Q: One tryptophan stands out in this site, with a short binder helix and the loop after it gathered around its ring. It belongs to the target, a lytic transglycosylase domain-containing protein from Sphingomonadaceae.

The target sequence is: MARTSPALAQEFELARCIRRVAGGRTWLEKTLWGLRDQEGGWNGAQILNSDGSFDLGPLQINSRWISRIAVMTDRPAASVRWWLVHDTCFNVDAARWIFLSGLGPRVDYWRAVGAYHSPTVWRQRMYASGVADRLQRRFGPAIFSSRGRIR

The starting design, a 94-residue minibinder, is: MTEEEKIALKARVLQKMKDGTANPENLTPDEKQEKEDISNEPPSEEAKERMNKDNDPDKVFSEEDEKEIERQFENAFDELDSDFGGKSSRKRKR

Modelled complex:
């Protein structure tokens, strides 16, 4: 059968958007996949959080970012929300921006991964560990160097 | 409707949406339709470019920065097992 299912079509589109947004940076391309696999979102997702905010689209962009993105793009908040929910590449691009905003001048990669989820350090570590697990599942155990165990 | 009138309508509705004054009771039928059309438009290339350009500040990824990022990425287990950056924190919500 050569028919493409809706779920498979979304995965192809997501892959295309991630590659485009990563712009040739392999570490960023893998980062976006790790975030997506950990978040488990999809095109059209609008998941209500306990604080009344929503997580939107494949990379689960929190709705608190809408006003800032609206200012940056000079577009109405309603348009930005629609794009975050329904436009895969726009959603992935927002995730890139949010992640890079948290990377900081000292380049603390795994903390920046955790900061995508929470400002709370213990939640950041748990989340970053989850992302690392997702990356191993997607790309295989050779994606990371062996544990630096000695003794 | 003329092209000039279409442009003026879109500009008017866009401004109301940005100002938070695009209330249904204050919009004509044409303005209501235009608001829906604007809300459902795919992002223009200009909007996408603004997001990247205006948010690519002096946070520069030099060759050294990218090599360090890649090093940290590859050493996930050591980085996650050692002192994780940041300070202790409380739950923000129950």
């Amino acid at each position: 059968m050569a028919r493409t299912s809706p779920a498979l079509a979304q995965e192809f589109e997501l892959a295309r958007c991630i590659r485009r947004v990563a712009g040739g940076r392999t570490w960023l391309e893998k980062t976006l996949w790790g975030l997506r696999d950990q978040e488990g979102g999809w095109n059209g997702a609008q998941i209500l959080n306990s604080d009344g905010s929503f997580d939107l689209g494949p990379l689960q962009i929190n709705s608190r970012w809408i006003s800032r993105i609206a200012v940056m793009t000079d577009r109405p908040a309603a348009s930005v929300r629609w794009w975050l929910v329904h436009d895969t590449c726009f959603n992935v691009d927002a995730a890139r921006w949010i992640f890079l905003s948290g990377l900081g001048p000292r380049v603390d990669y795994w903390r920046a991964v955790g900061a995508y989820h929470s400002p709370t350090v213990w939640r950041q570590r748990m989340y970053a560990s989850g992302v690392a697990d997702r990356l191993q599942r997607r790309f295989g155990p050779a994606i990371f160097s062996s544990r630096g165990r000695i003794r | 409707m003329t092209e000039e009138e279409k442009i003026a309508l879109k500009a008017r509705v866009l401004q109301k949406m940005k100002d938070g004054t695009a209330n249904p009771e204050n919009l004509t039928p044409d303005e209501k339709q235009e608001k829906e059309d604007i809300s459902n438009e795919p992002p223009s290339e200009e909007a996408k470019e603004r997001m990247n350009k205006d948010n690519d500040p002096d946070k520069v990824f030099s060759e050294e920065d990218e090599k360090e990022i890649e090093r940290q990425f590859e050493n996930a287990f050591d980085e996650l097992d050692s002192d994780f950056g940041g300070k202790s924190s409380r739950k923000r919500k129950r």

How do they fit together?

A: That tryptophan is the target's W110, flanked by the binder's A76, E79, L80 and F84. Elsewhere, the binder's third helix and adjoining loops cover target W83, F90 and W97. All the structures and binding effects here are predicted by computation rather than measured in a laboratory.

Q: The first step is F84Y with G85M. In that loop, binder F84 rests against target W110, R111, Q124, R125 and A128, while G85 grazes target D108, R111 and V121. Does the pair bring stronger binding than the start?

A: No, predicted binding is about the same, so the start stays. Neither new residue holds a lasting contact, which suggests that F84 contributes less than its many neighbours imply.

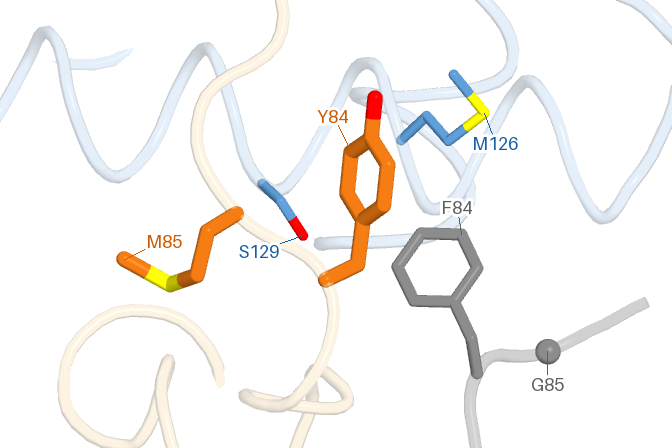
F84Y and G85M near target M126 and S129, with the old binder overlaid on the new pose, old side chains gray, new ones orange and target residues blue. Each close-up shows one of several predicted models, with close polar atoms joined by dashes; the text goes by what most predictions agree on, which may be fewer bonds.

Q: Binder K93, in the sixth helix, has no settled contact with the target. Is K93R expected to increase affinity?

A: No real difference is expected, and lysine stays. Arginine keeps the charge and likewise finds no partner.

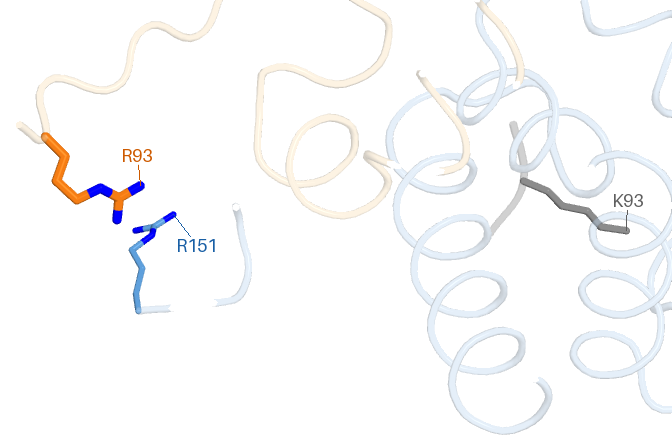
K93R and target R151, with the old binder overlaid on the new pose.

Q: Binder R50, in the third helix, leans on target T73. Is R50E an upgrade?

A: More of a predicted sidegrade, and it is not kept. Glutamate still touches target T73, so a long side chain may matter more here than the sign of its charge.

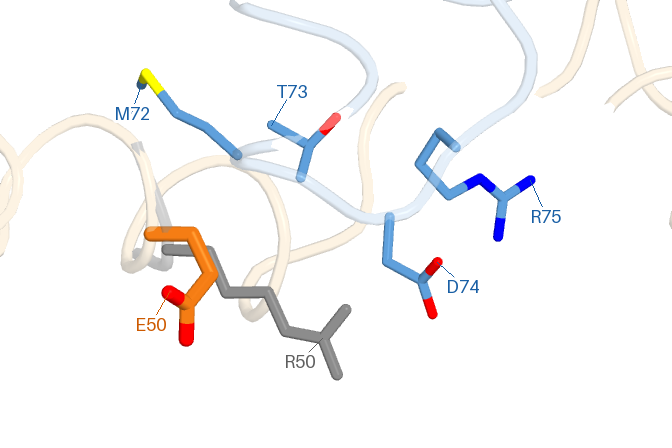
R50E beside target M72, T73, D74 and R75.

Q: Binder K18, in the first helix, forms a salt bridge with target D74 and hydrogen-bonds to its backbone. Binder D83, in a loop, has no regular partner. Is K18D with D83N favourable or unfavourable?

A: Neither; the pair looks neutral in the model and is set aside. N83 stays free, while D18 pairs with target R81. Binder M17 shifts from target P76 to W82, L14 reaches target A78, and binder I38 and N40 lose contacts. The new arrangement may simply offset the old.

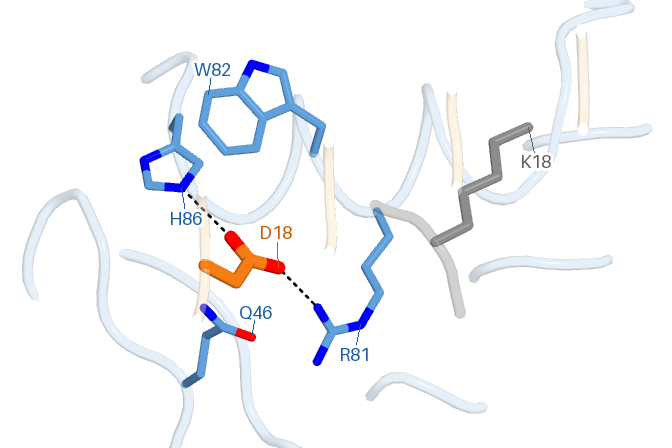
K18D with target Q46, R81, W82 and H86, the old binder overlaid on the new pose.

Q: Back to binder F84 and its patch around target W110 and R125. Does F84L alone strengthen binding?

A: No, computed binding roughly matches the start, which stays. Leucine touches only target R125, with which binder D83 now forms a salt bridge. The aromatic ring appears dispensable, though that bridge may compensate.

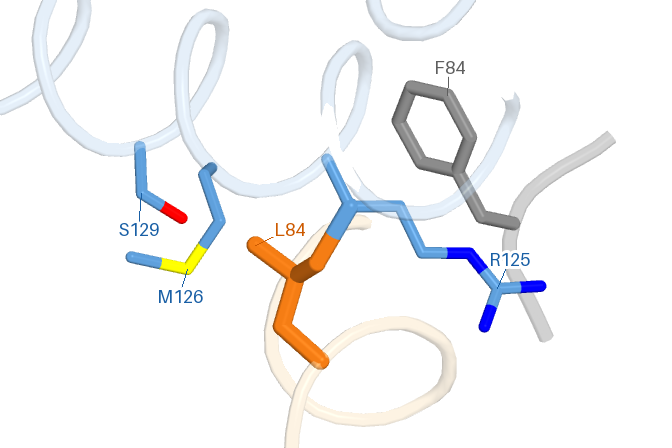
F84L near target R125, M126 and S129, with the old binder overlaid on the new pose.

Q: Binder S89, in the sixth helix, does not engage the target. Should S89G raise affinity?

A: No shift is expected, and serine stays. Glycine makes no lasting contact either, and small contact differences elsewhere seem to have little net effect.

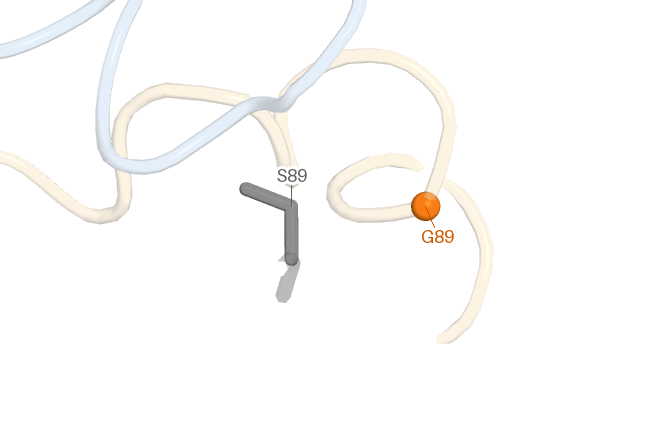
S89G, with the old binder overlaid on the new pose and no target residue close enough to draw.

Q: Binder E79, in the fifth helix, lies against target W110. Is E79Y, together with S89K at that free position, an upgrade?

A: No, a sidegrade by prediction, so neither is kept. Tyrosine also lies against target W110, K89 is unengaged, and hydrogen bonds to target R75 and R125 disappear. An extra ring beside the tryptophan brings no evident benefit in this pairing.

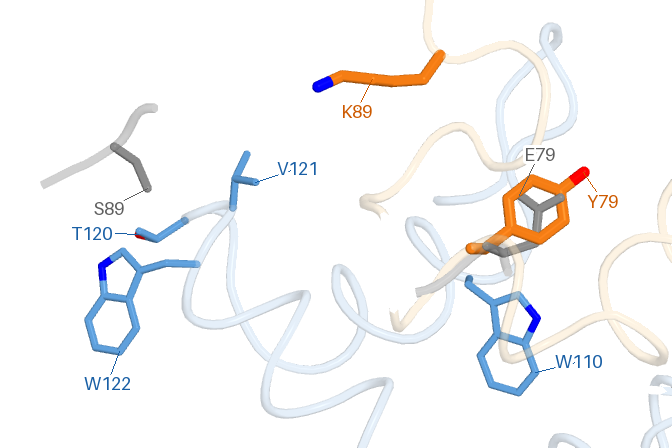
E79Y and S89K, with target W110, T120, V121 and W122.

Q: Binder R90 is another sixth-helix residue without a stable partner. Does R90A help or hurt binding?

A: Neither; it is modelled as neutral, and the start remains the best design so far. Alanine only brushes target R106, probably too lightly to matter.

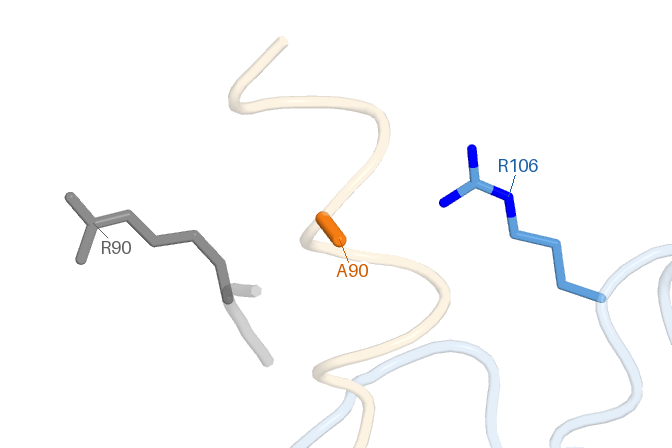
R90A near target R106, with the old binder overlaid on the new pose.

Q: Binder N40, in the second helix, sits against target W82. Does N40K bring stronger binding?

A: Yes, much stronger binding is predicted, and N40K is carried forward. Lysine still meets target W82. Binder S39 now touches target A78, A47 touches target T73, and N55 hydrogen-bonds to the backbone of target W97. Lysine can lay its long chain along a tryptophan and offer its positive charge to the ring face. That may seat this region better, although the contacts alone do not establish why the gain is so large.

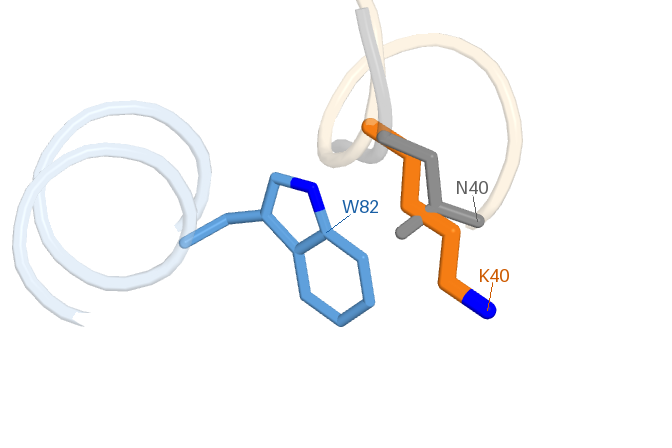
N40K beside target W82.

Q: In this design, binder R50 touches target M72 and T73 and forms a salt bridge with target D74. Is R50S expected to increase affinity?

A: No, a large decrease is expected, so arginine stays. Serine retains only target T73, and binder N55 loses hydrogen bonds to target W97 and S101. Since glutamate is tolerated in the starting design, charge alone is a doubtful explanation. Arginine and glutamate are both longer than serine and better at supporting a helix, which may be what counts.

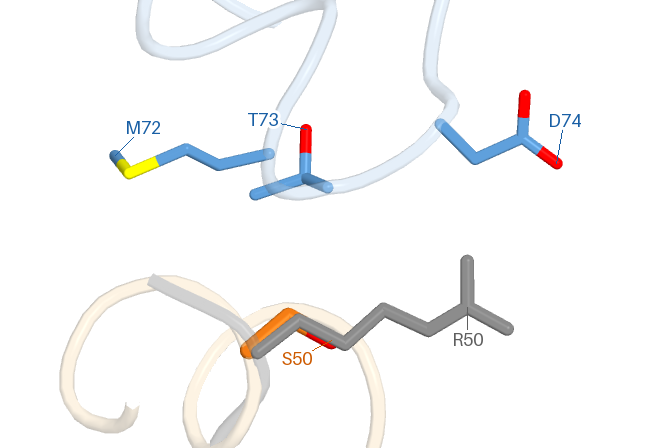
R50S beside target M72, T73 and D74.

Q: Binder E25 sits in a loop with no persistent target contact. Is E25D an upgrade?

A: It is a computed sidegrade and is not adopted. Aspartate offers the same charge on a shorter chain and remains unengaged.

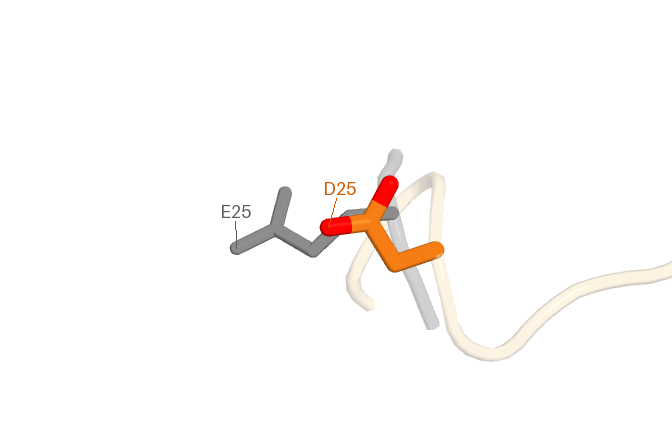
E25D, with no target residue close enough to draw.

Q: What about S89K alone, at the binder's still unpartnered serine: favourable or unfavourable?

A: Neither; the prediction is neutral, and serine stays. Lysine again finds nothing to hold, consistent with the sixth helix contributing little.

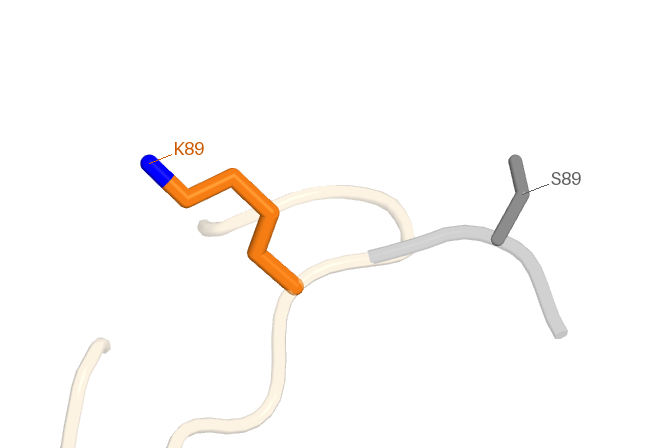
S89K, with the old binder overlaid on the new pose and no target residue within drawing range.

Q: Binder K48, in the third helix, sits near the like charge of target R20, and binder F84 occupies its usual patch. Does K48G with F84Y bind more strongly than the best design so far?

A: No, predicted binding weakens sharply, and both are dropped. G48 has no lasting contact. Y84 hydrogen-bonds to target Q124 and touches target R111, V121 and R125, but leaves W110 and A128. Binder D83 also approaches the like charge of target D108. Glycine may loosen the helix enough to outweigh any relief from repulsion, but this step cannot assign the loss to either change.

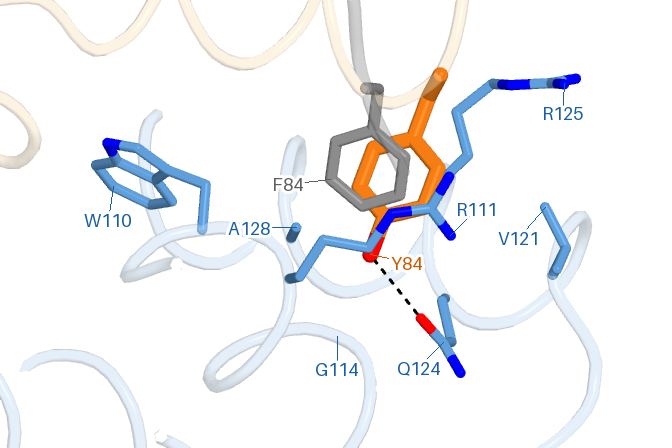
F84Y among target W110, R111, V121, Q124, R125 and A128.

Q: Binder P43, in the loop before the third helix, nestles against target W83, D87 and F90. Should P43I increase affinity?

A: No, a decrease is expected, and proline stays. Isoleucine keeps both aromatic neighbours but loses target D87, while binder N55 lets go of target W97 and S101. Proline's rigid backbone probably helps position the stretch that follows.

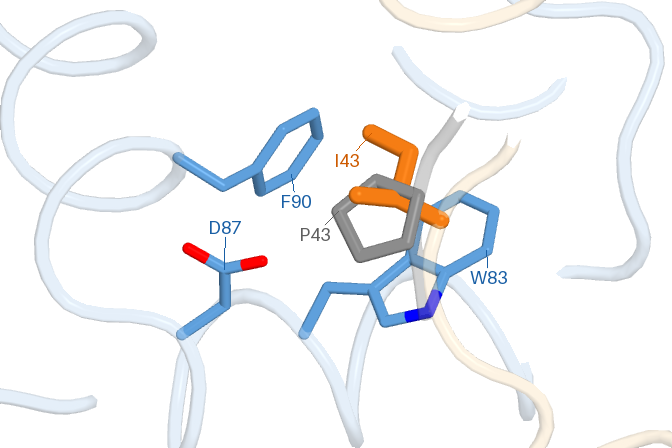
P43I against target W83, D87 and F90.

Q: Binder E45, early in the third helix, forms a salt bridge with target R20. Is E45W an upgrade?

A: No, a large predicted downgrade, so glutamate stays. Tryptophan loses the bridge and gains no stable contact. The acid may be valuable because it balances target R20 where binder K48 brings another positive charge close.

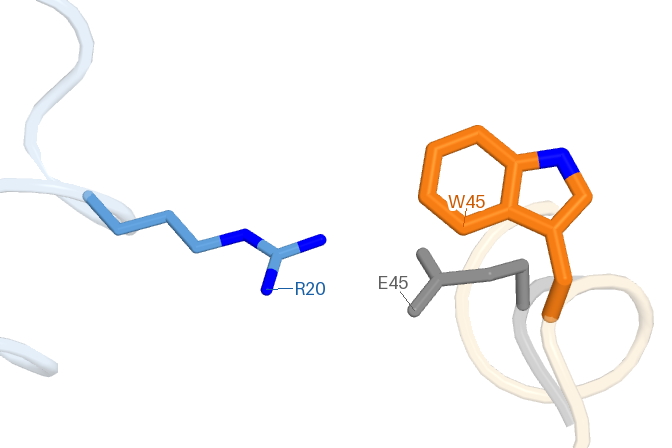
E45W near target R20.

Q: Binder N52, in the third helix, touches and hydrogen-bonds to target R96. Binder D54, in the next loop, only skims target W97. Is N52R with D54A favourable or unfavourable?

A: Favourable in the model, and both join N40K. A54 tucks against target M72 and W97, and its backbone hydrogen-bonds to target R96. The backbone of R52 bonds to target D93 and R96, although its charge lies near target R20. Binder A47 and M51 give up contacts with target T73 and I69, respectively. Alanine plausibly suits this nonpolar patch better than aspartate and lets the backbone approach, but the credit belongs to the pair.

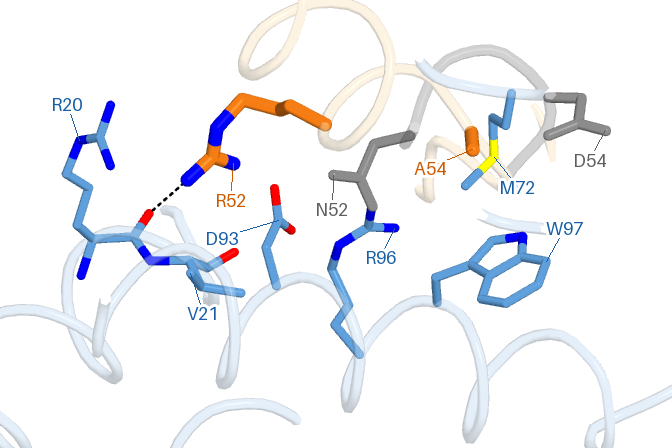
N52R and D54A with target R20, M72, D93, R96 and W97.

Q: Binder I38, in the second helix, makes glancing contact with target S79. Does I38H strengthen binding?

A: No, modelled binding weakens, and isoleucine stays. Histidine hydrogen-bonds to target R75, and the backbone of binder K40 gains a bond to target W82. These added contacts do not explain the loss.

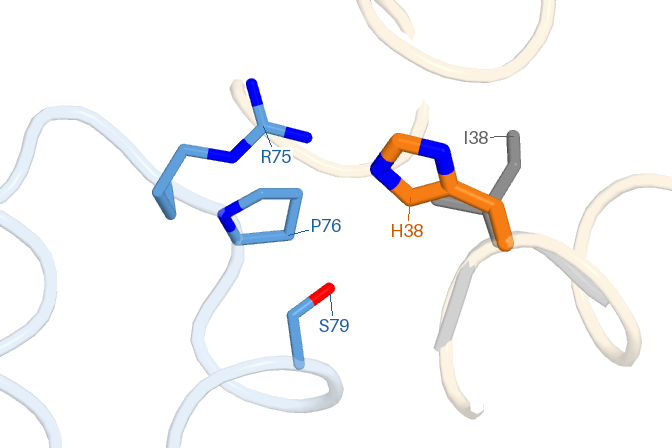
I38H near target R75, P76 and S79.

Q: Binder E74, in the fourth helix, shares a backbone-to-backbone hydrogen bond with target S145. Binder F84 still covers the patch around target W110 and R125. Is E74R with F84E expected to increase affinity?

A: No appreciable difference is expected, so neither is kept. R74 preserves the bond, which needs no particular side chain. E84 disengages, again suggesting that this loop's packing is dispensable.

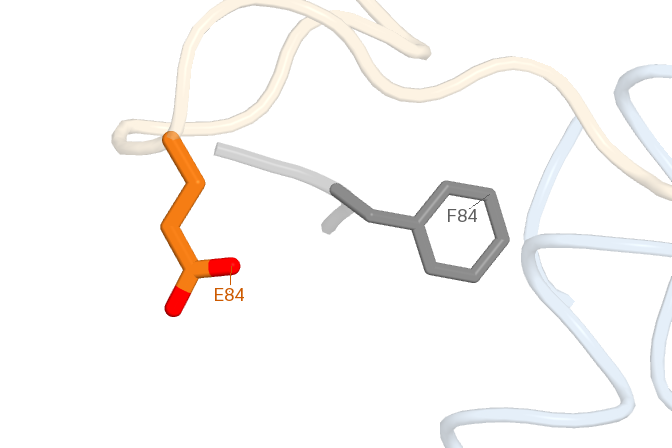
F84E, with the old binder overlaid on the new pose and no target residue near enough to show.

Q: Which design is best overall?

A: The one carrying N40K, N52R and D54A, which is predicted to bind far better than the start.

Its sequence is: MTEEEKIALKARVLQKMKDGTANPENLTPDEKQEKEDISKEPPSEEAKERMRKANDPDKVFSEEDEKEIERQFENAFDELDSDFGGKSSRKRKR

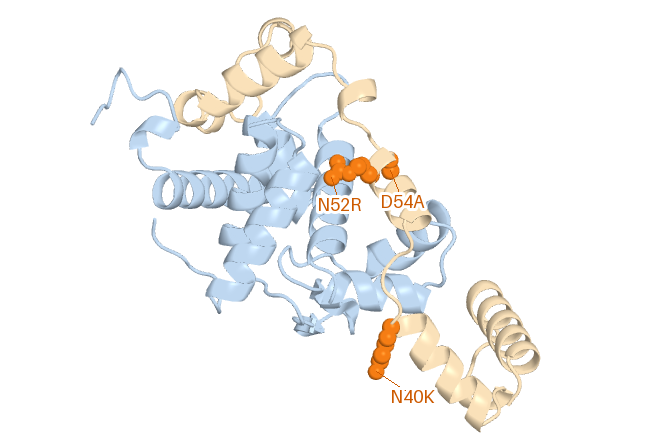
The whole final complex, with the target pale blue, the binder pale orange and the side chains from N40K, N52R and D54A as orange spheres.

Q: What does this target want from a binder?

A: The predictions favour a close fit along its aromatic surface. That means lysine at binder position 40 against target W82, proline at 43 against target W83 and F90, and a long, helix-friendly side chain at 50 beside target T73. They favour binder R52 and A54 together, by target R96 and W97. Glutamate at binder position 45 looks worth keeping, although its bridge to target R20 is not a steady feature of the final model. Binder N55's hydrogen bond to target W97 often comes and goes with the gains and losses.

Binder M51, F61, I69, F73, F77 and L80 supply broad nonpolar packing in the model, while E66 and Q72 add polar contacts, though no step tests them. Binder position 84 appears fairly tolerant, and changes at 25 or in the sixth helix offer little. The predictions argue against serine at binder position 50, isoleucine at 43, tryptophan at 45, histidine at 38, and glycine at 48 combined with tyrosine at 84.